Changing a nanobody's grip on a bacterial glycosyltransferase

The most distinctive residue of this site is an arginine that shares its surroundings with several aspartates, so a binder arriving here meets both signs of charge close together. Nearby lies a greasier patch of leucines, a valine and a proline. The target is a glycosyltransferase from Bacteroidota, possibly one domain of a longer protein; enzymes of this family transfer sugars onto other molecules.

Target sequence: MTDSLLIVFTKNLVEGKVKTRLAKSIGDRAALQVYTLLLEHTKSITADLNFNTRVGYSEYADDKDTWNISEVSKFIQQGSDLGERMKQAFEEGFKDGFRKVILIGGDCFNLKSRHLKAAFDALDDKNFVFGPALDGGYYLIGMRYMYEQLFQNKSWGTDTVLKDTLEDLKDEAVFLLEPLNDIDTLEDLKACQPLLNQIELND

The binder was a nanobody, numbered here sequentially along its chain.

Starting nanobody: QVQLQESGGGLVQAGGSLRLSCAASGNDFRIDLAGWYRQAPGKEREFVAGIVLGLTSYADSVKGRFTISRDNAKNTVYLQMNSLKPEDTAVYYCAARLSGTRLKYWGQGTQVTVSS

Predicted complex (target, then binder):
């Protein structure tokens, strides 16, 4: 590869600090298990793809997780909120000469390699690509050039994020992937049987 | 509680058209993200078309033949299906998110059968 960069944002694997909404229903240990499986899934769908990959960690670069492979570079997310952290990650990608940069959060078990391919392909003739999450955010954002407004004045973690972001782009060429569901609640987990079947839940 | 109701399915000859509808019942919310999915016997449910705030997306197999649209006054989402092929035979499901909630809803499904 070429001019394509995938950025994966992840949280460090710390019991009690990941999937906290889900943890209220199934406990911290099971929630960590869910998040670990989501990270492994995200790594598996990036393997045979023709792009560069960077993994950004929320607090520290993990050297013992599924991303401990030579083909991946690691960094620590920088910025005071999610928007600033994404903005800086995109800026570093474009500064390094990549022409198509895509960022994912790794919370979507139904995300597949074909979605990543479609997203990079879309950036050959569209300026922006989004994968809408059913909760009102997005599971994927990509662009051909930096557009800082997308990371400003958003209420991160709310159902307004995608709406407000797309309103900023009302005059732009945008590609929309299929909507997918992030795993954030027990209801989300129940709707995802392949993932639920891998989780040890105790009453 | 909110429920989604699909309608408009049925039997049609190849080359024909159908329009599917998905209406949300409930007074408190409006559809602001919706999708159509389909499932043929023995196969996984697959994405067909989606609409988010006026932007549309389509599976490659239906591009140029199917059109998703929304009527805000009726709180209803449509799938216009033209140039139907036997391969389009499936149960079609609506999925939607209503404004003001993080929850998704699925309809019960409507059968579309395309005969040669």

The arginine is the target's R21, and the acids around it include D135, D159 and D184. In the starting model, the binder's R102 (CDR3) formed salt bridges with D135 and D184 despite lying near R21, while R97 (CDR3) paired with D159. V52 and L55 (CDR2) covered the greasy patch around L166, V174 and L176, L53 (CDR2) lay against K163, and L33 (CDR1) sat on L134 and P179. Structures and binding effects alike were computed, not measured: plausible, perhaps, but only predictions. Each mutant below was built on the running best, which at first was the starting nanobody.

The first mutant combined L53V and L55D, both in CDR2. Now, when it came to this pair, predicted binding to the target got worse, and the starting design stayed in place. L53 had rested on K163, and L55 on L166, V174 and L176. The model gave no reliable placement for either new side chain. A plausible reason is that D55 put a charge where the target offers mostly greasy side chains, but the two mutations were not separated.

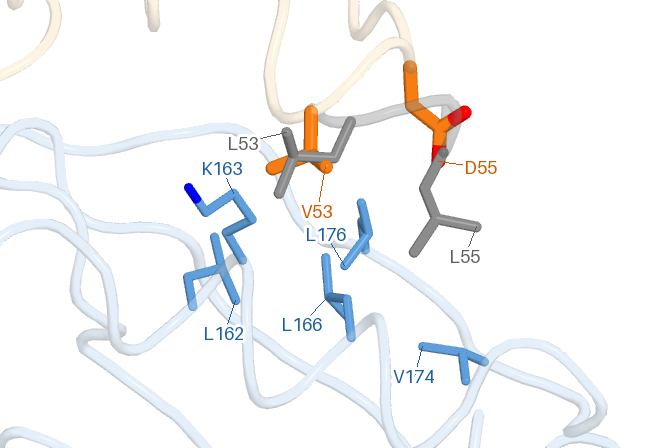
L53V and L55D, with the old side chains in gray, the new ones in orange and the target's L162, K163, L166, V174 and L176 in blue. Dashes in these pictures mark polar contacts in a single prediction; some don't hold up in repeat predictions, and the text doesn't count them.

The next mutant paired L33N in CDR1 with L53M in CDR2. The predicted outcome was a loss of affinity, so the starting design was kept. L33 had packed against the target's L134 and P179, and L53 against K163. Where N33 and M53 would settle was unclear. Asparagine is polar and suits a leucine–proline surface less well, which may have contributed.

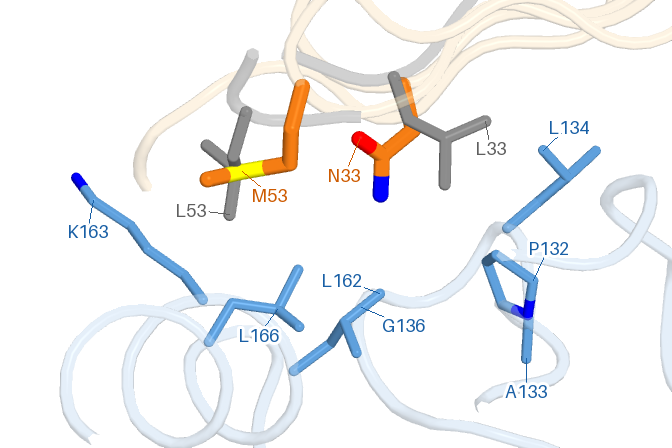
L33N and L53M, shown near the target's P132, L134, L162, K163 and L166.

L53G came together with L103V, a CDR3 mutation. This variant's affinity probably sank far below that of the running best, which did not change. L53 had covered K163, whereas L103 had only grazed the target's E187. Neither replacement could be placed with confidence. Glycine has no side chain with which to cover K163, a likely part of the loss, though the pair leaves the shares unknown.

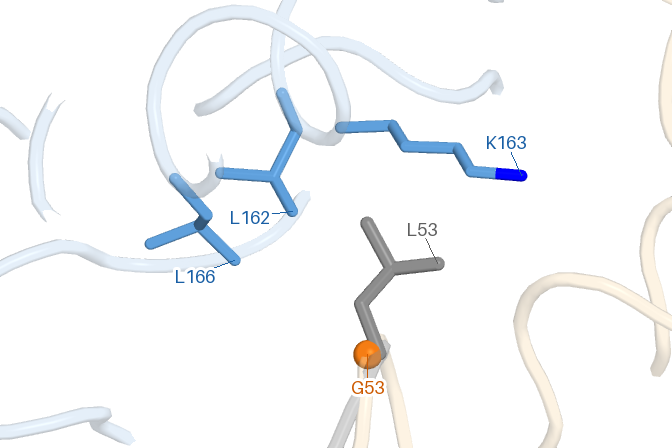
L53G, shown beside the target's L162, K163 and L166.

L55M was tried alone. The modelled interaction kept about the strength of the running best, and the starting design was retained. L55 had touched L166, V174 and L176; M55 kept only L176. Elsewhere, R102 gained a hydrogen bond to the backbone of T158 and contact with G157, while L33 lost P179 and S57 lost L176. Methionine is also greasy, which may be why the swap was tolerated.

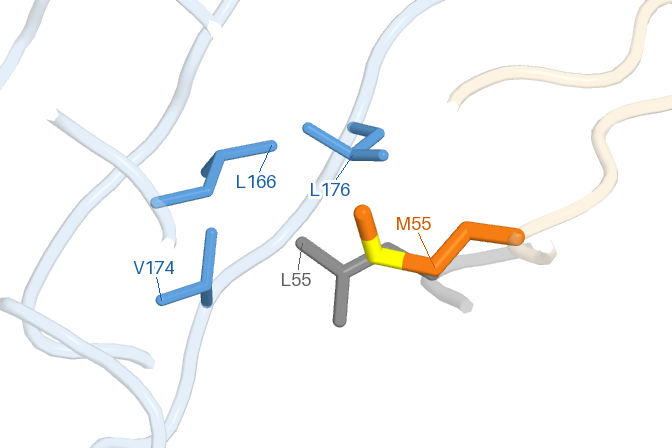
L55M, shown with the target's L166, V174 and L176.

T56R in CDR2 was combined with T101G in CDR3. T56R plus T101G against the target: unfavorable, by prediction, and the starting design remained the running best. T56 had made no steady contact, while the backbone of T101 had hydrogen-bonded to D159. No dependable position emerged for R56 or G101. Glycine makes a loop more flexible, which might have disturbed that backbone bond, but R56 could equally have done harm.

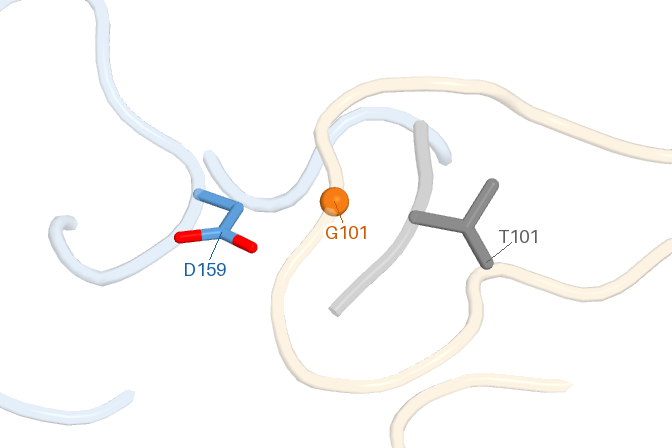
T101G, shown at the target's D159.

Another mutant joined L53Q to G100A, the latter in CDR3. From what the model said, the pair likely diminished binding by a large margin, and it was not carried forward. L53 had lain on K163, and G100 had come only lightly near D159. The poses of Q53 and A100 were too uncertain to read. Glutamine is more polar than leucine and may have covered the surface less well, but the contacts cannot divide the blame.

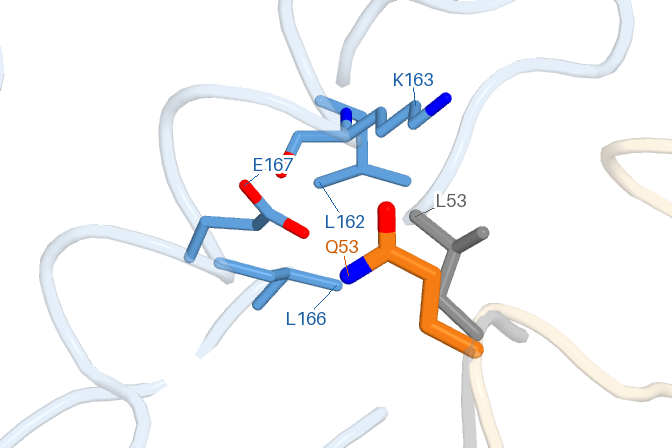
L53Q, shown near the target's L162, K163, L166 and E167.

L33V stood alone in CDR1. Now, when it came to this mutation, predicted binding got worse, leaving the starting design in place. L33 had bridged L134 and P179; V33 had no trustworthy pose. Valine is the smaller side chain, so it may have filled the space between those residues less completely.

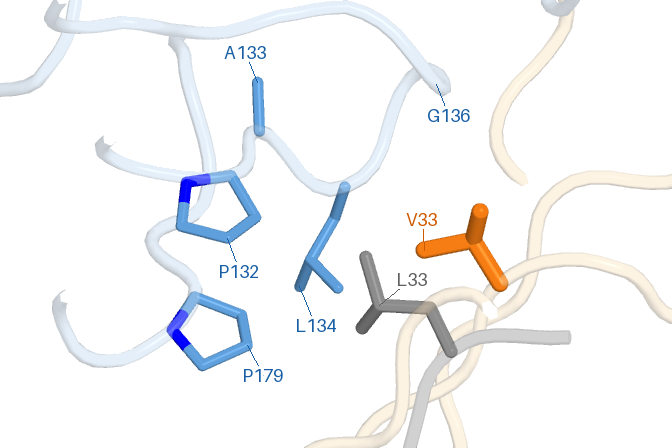
L33V, shown with the target's P132, A133, L134, G136 and P179.

L53W was joined by R102Y in CDR3. The predicted outcome was a large loss of affinity, and the running best stood. L53 had packed on K163. R102 had formed salt bridges with D135 and D184 and a hydrogen bond to the backbone of G157, all while close to the like-charged R21. The new contacts could not be resolved. Tyrosine carries no positive charge to replace those salt bridges, though W53 may also have cost something.

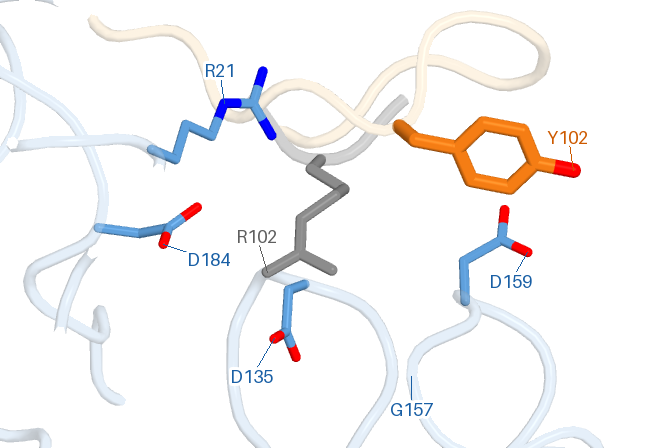
R102Y, shown among the target's R21, D135, G157, D159 and D184.

Next came L33I with L53T. This variant's affinity probably sank below that of the running best, and the starting design was kept. L33 had touched L134 and P179, and L53 had touched K163; the model could not settle either replacement. Threonine is smaller and more polar than leucine, a possible reason, but isoleucine's own effect stayed hidden.

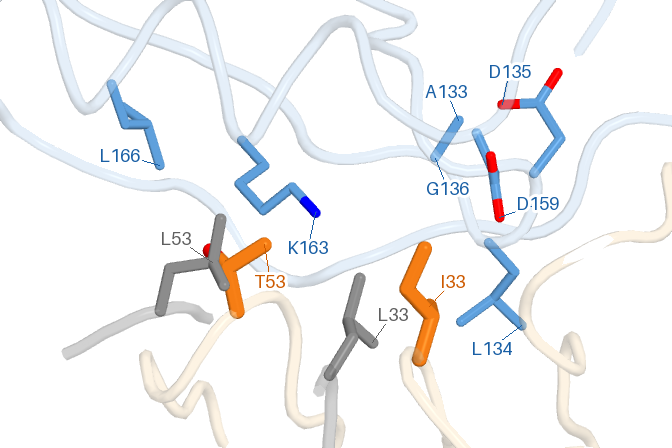
L33I and L53T, shown with the target's L134, D135, D159, K163 and L166.

R102L and L103Y changed neighbors in CDR3. The interaction was predicted to lose strength against the running best, which did not move. R102 had held D135 and D184 and bonded to the backbone of G157, while L103 had merely brushed E187. L102 and Y103 had no firm placement. Leucine cannot form salt bridges with aspartates, which probably mattered, although Y103 was not tested apart.

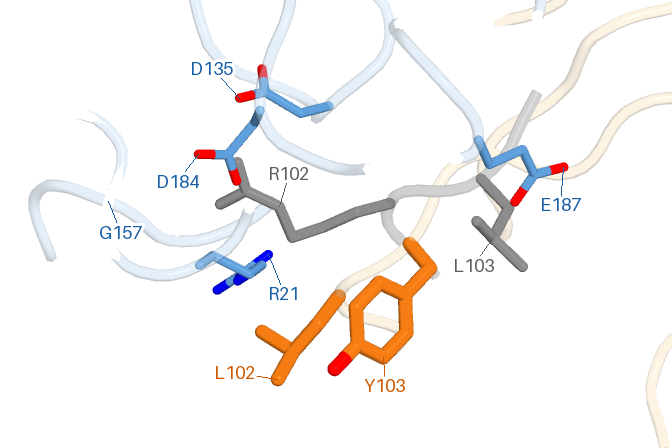
R102L and L103Y, shown with the target's R21, D135, G157, D184 and E187.

R102N was made by itself. R102N against the target: unfavorable, by prediction, so the starting design held its place. The arginine's salt bridges to D135 and D184 and its bond to the backbone of G157 were again at stake, and the asparagine had no clear pose. Asparagine is polar but uncharged, so losing the positive charge is a likely reason.

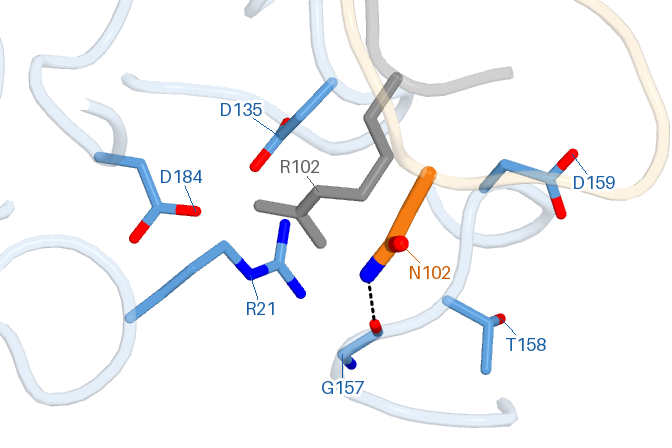
R102N, shown with the target's R21, D135, G157, T158, D159 and D184.

S57I was a single mutation in CDR2. From what the model said, it likely enhanced binding, and this mutant became the running best. S57 had touched only L176; I57 reached L176, E178 and P179. The binder also shifted: E44 gained a salt bridge with K112, and the backbone of R45 a hydrogen bond to N110, while V52 lost L176 and L55 lost L166. Isoleucine's larger, greasy side chain probably suited the leucine and proline better than serine did.

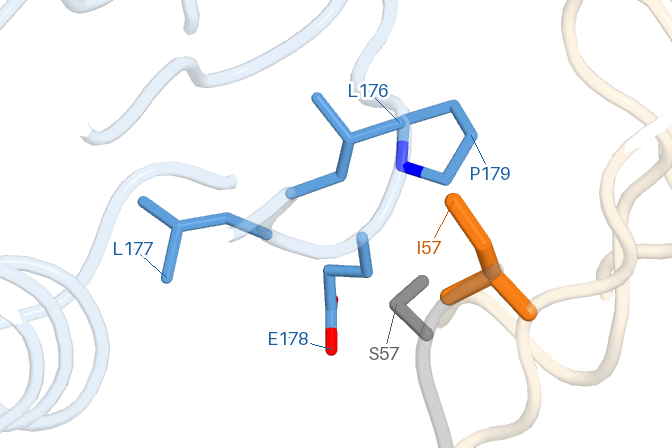
S57I, shown with the target's L176, L177, E178 and P179.

R97D, in CDR3, was placed on that new background. Now, when it came to this mutation, predicted binding stayed about where it was, and the S57I design remained the running best. R97 had formed a salt bridge with D159, touched D135 and G136, and bonded to the backbone of L134. D97 kept only D135 and sat near the like-charged D159. Those contacts would suggest a loss, so they do not explain the level result.

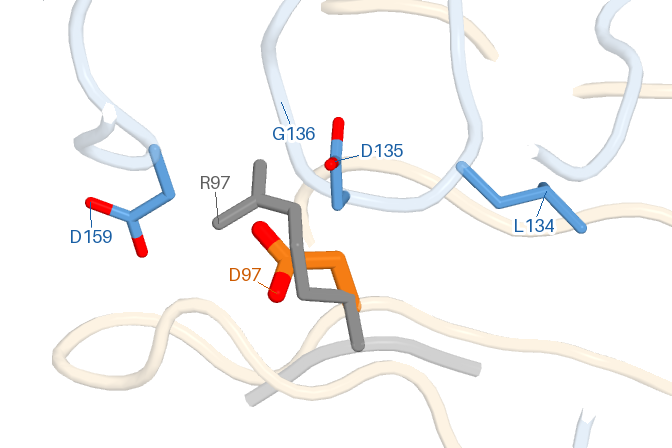
R97D, shown with the target's L134, D135, G136 and D159.

G54W in CDR2 was combined with K104Y in CDR3. The predicted outcome was a large gain of affinity, and the double mutant became the running best. G54 had made no steady contact; W54 covered L166, E167 and K170. K104 had formed salt bridges with D182 and D188, whereas Y104 kept only L134. The binder shifted again, with V52 and L55 now touching L166 and L53 touching E167. The broad aromatic surface of W54 may have helped, but the two mutations were not isolated.

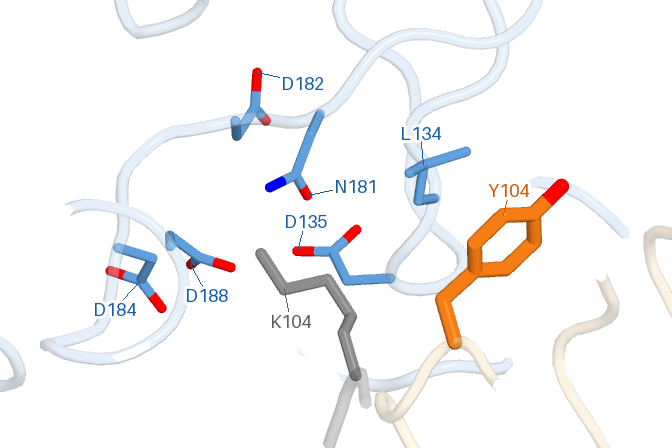
K104Y, shown with the target's L134, D135, N181, D182, D184 and D188.

V52I and R97K followed together. This variant's affinity probably rose above that of the running best, and it took over that place. V52 had touched L166; I52 touched L162 as well. K97 kept the salt bridge with D159 and the contacts with D135 and G136, but not the arginine's hydrogen bond to the backbone of D159. Isoleucine's extra bulk may have helped against the leucines, though K97's share is unknown.

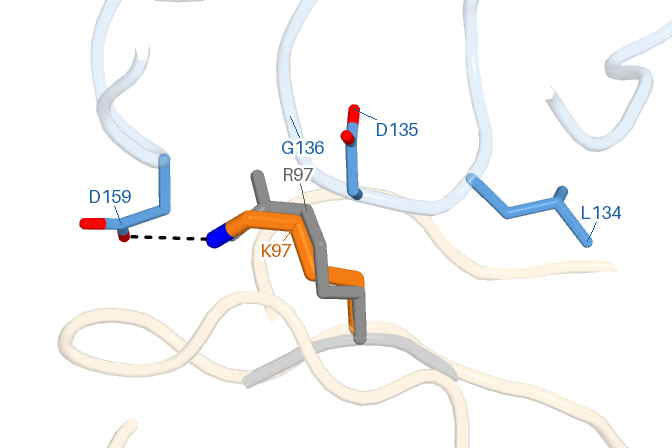
R97K, shown with the target's L134, D135, G136 and D159.

R102Y returned on this background, now with Y104F. The interaction was predicted to lose strength against the running best, which was kept. R102 had paired with D184 and touched D135, T158 and D159. Y102 kept T158 and D159 and bonded to the backbone of G157, but lost the salt bridge. F104 stayed on L134, as Y104 had. The missing charge at 102 is a likely reason, although F104 cannot be ruled out.

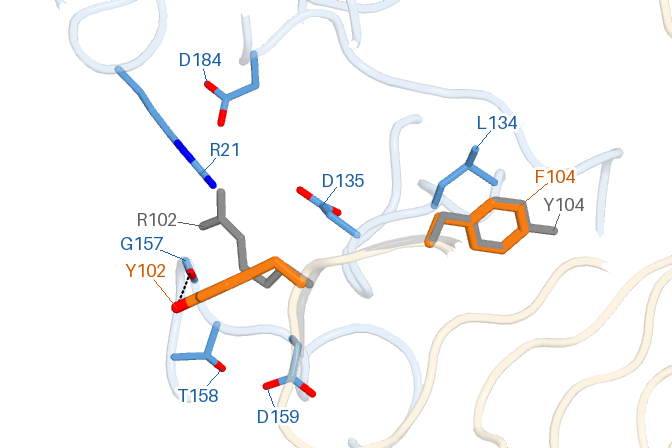
R102Y and Y104F, shown with the target's R21, L134, D135, G157, T158, D159 and D184.

The overall best was therefore the mutant completed by V52I and R97K, which also carried S57I, G54W and K104Y. It was predicted to bind far better than the starting nanobody.

Final nanobody: QVQLQESGGGLVQAGGSLRLSCAASGNDFRIDLAGWYRQAPGKEREFVAGIILWLTIYADSVKGRFTISRDNAKNTVYLQMNSLKPEDTAVYYCAAKLSGTRLYYWGQGTQVTVSS

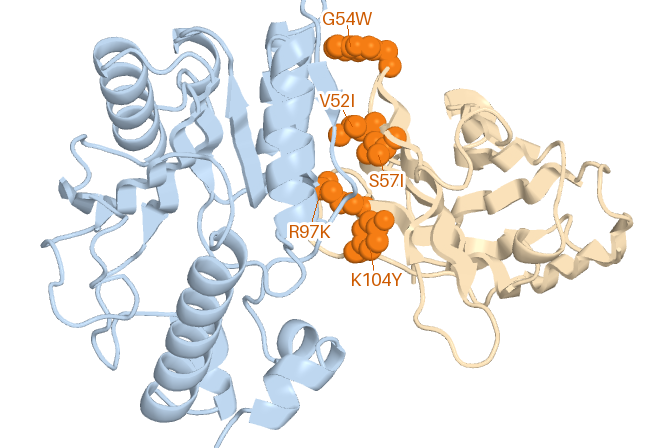
The whole final complex, with the target in pale blue, the binder in pale orange and the side chains that differ from the start as orange spheres.

What this target wants, as far as the predictions go, is a greasy CDR2 beside a positively charged CDR3. Against L162, L166, L176 and P179, they favor bulky, greasy side chains: isoleucine at 57 has the clearest support, having been tested alone, while isoleucine at 52 and tryptophan at 54 each arrived with a partner. Position 55 accepted methionine as well as leucine; aspartate there is best avoided, with the caution that it was tried only alongside L53V. Leucine is favored at 33, where even valine alone was predicted to weaken binding. It is also the safer choice at 53, where every replacement fared worse, though always in company. Among the target's acids, arginine at 102 is the charge to keep: asparagine alone, and leucine or tyrosine in pairs, all lost ground. Position 97 is less strict, since aspartate held level and lysine came with a gain it shared with V52I. Tyrosine at 104 rests on L134 in the best design, but its own contribution remains open.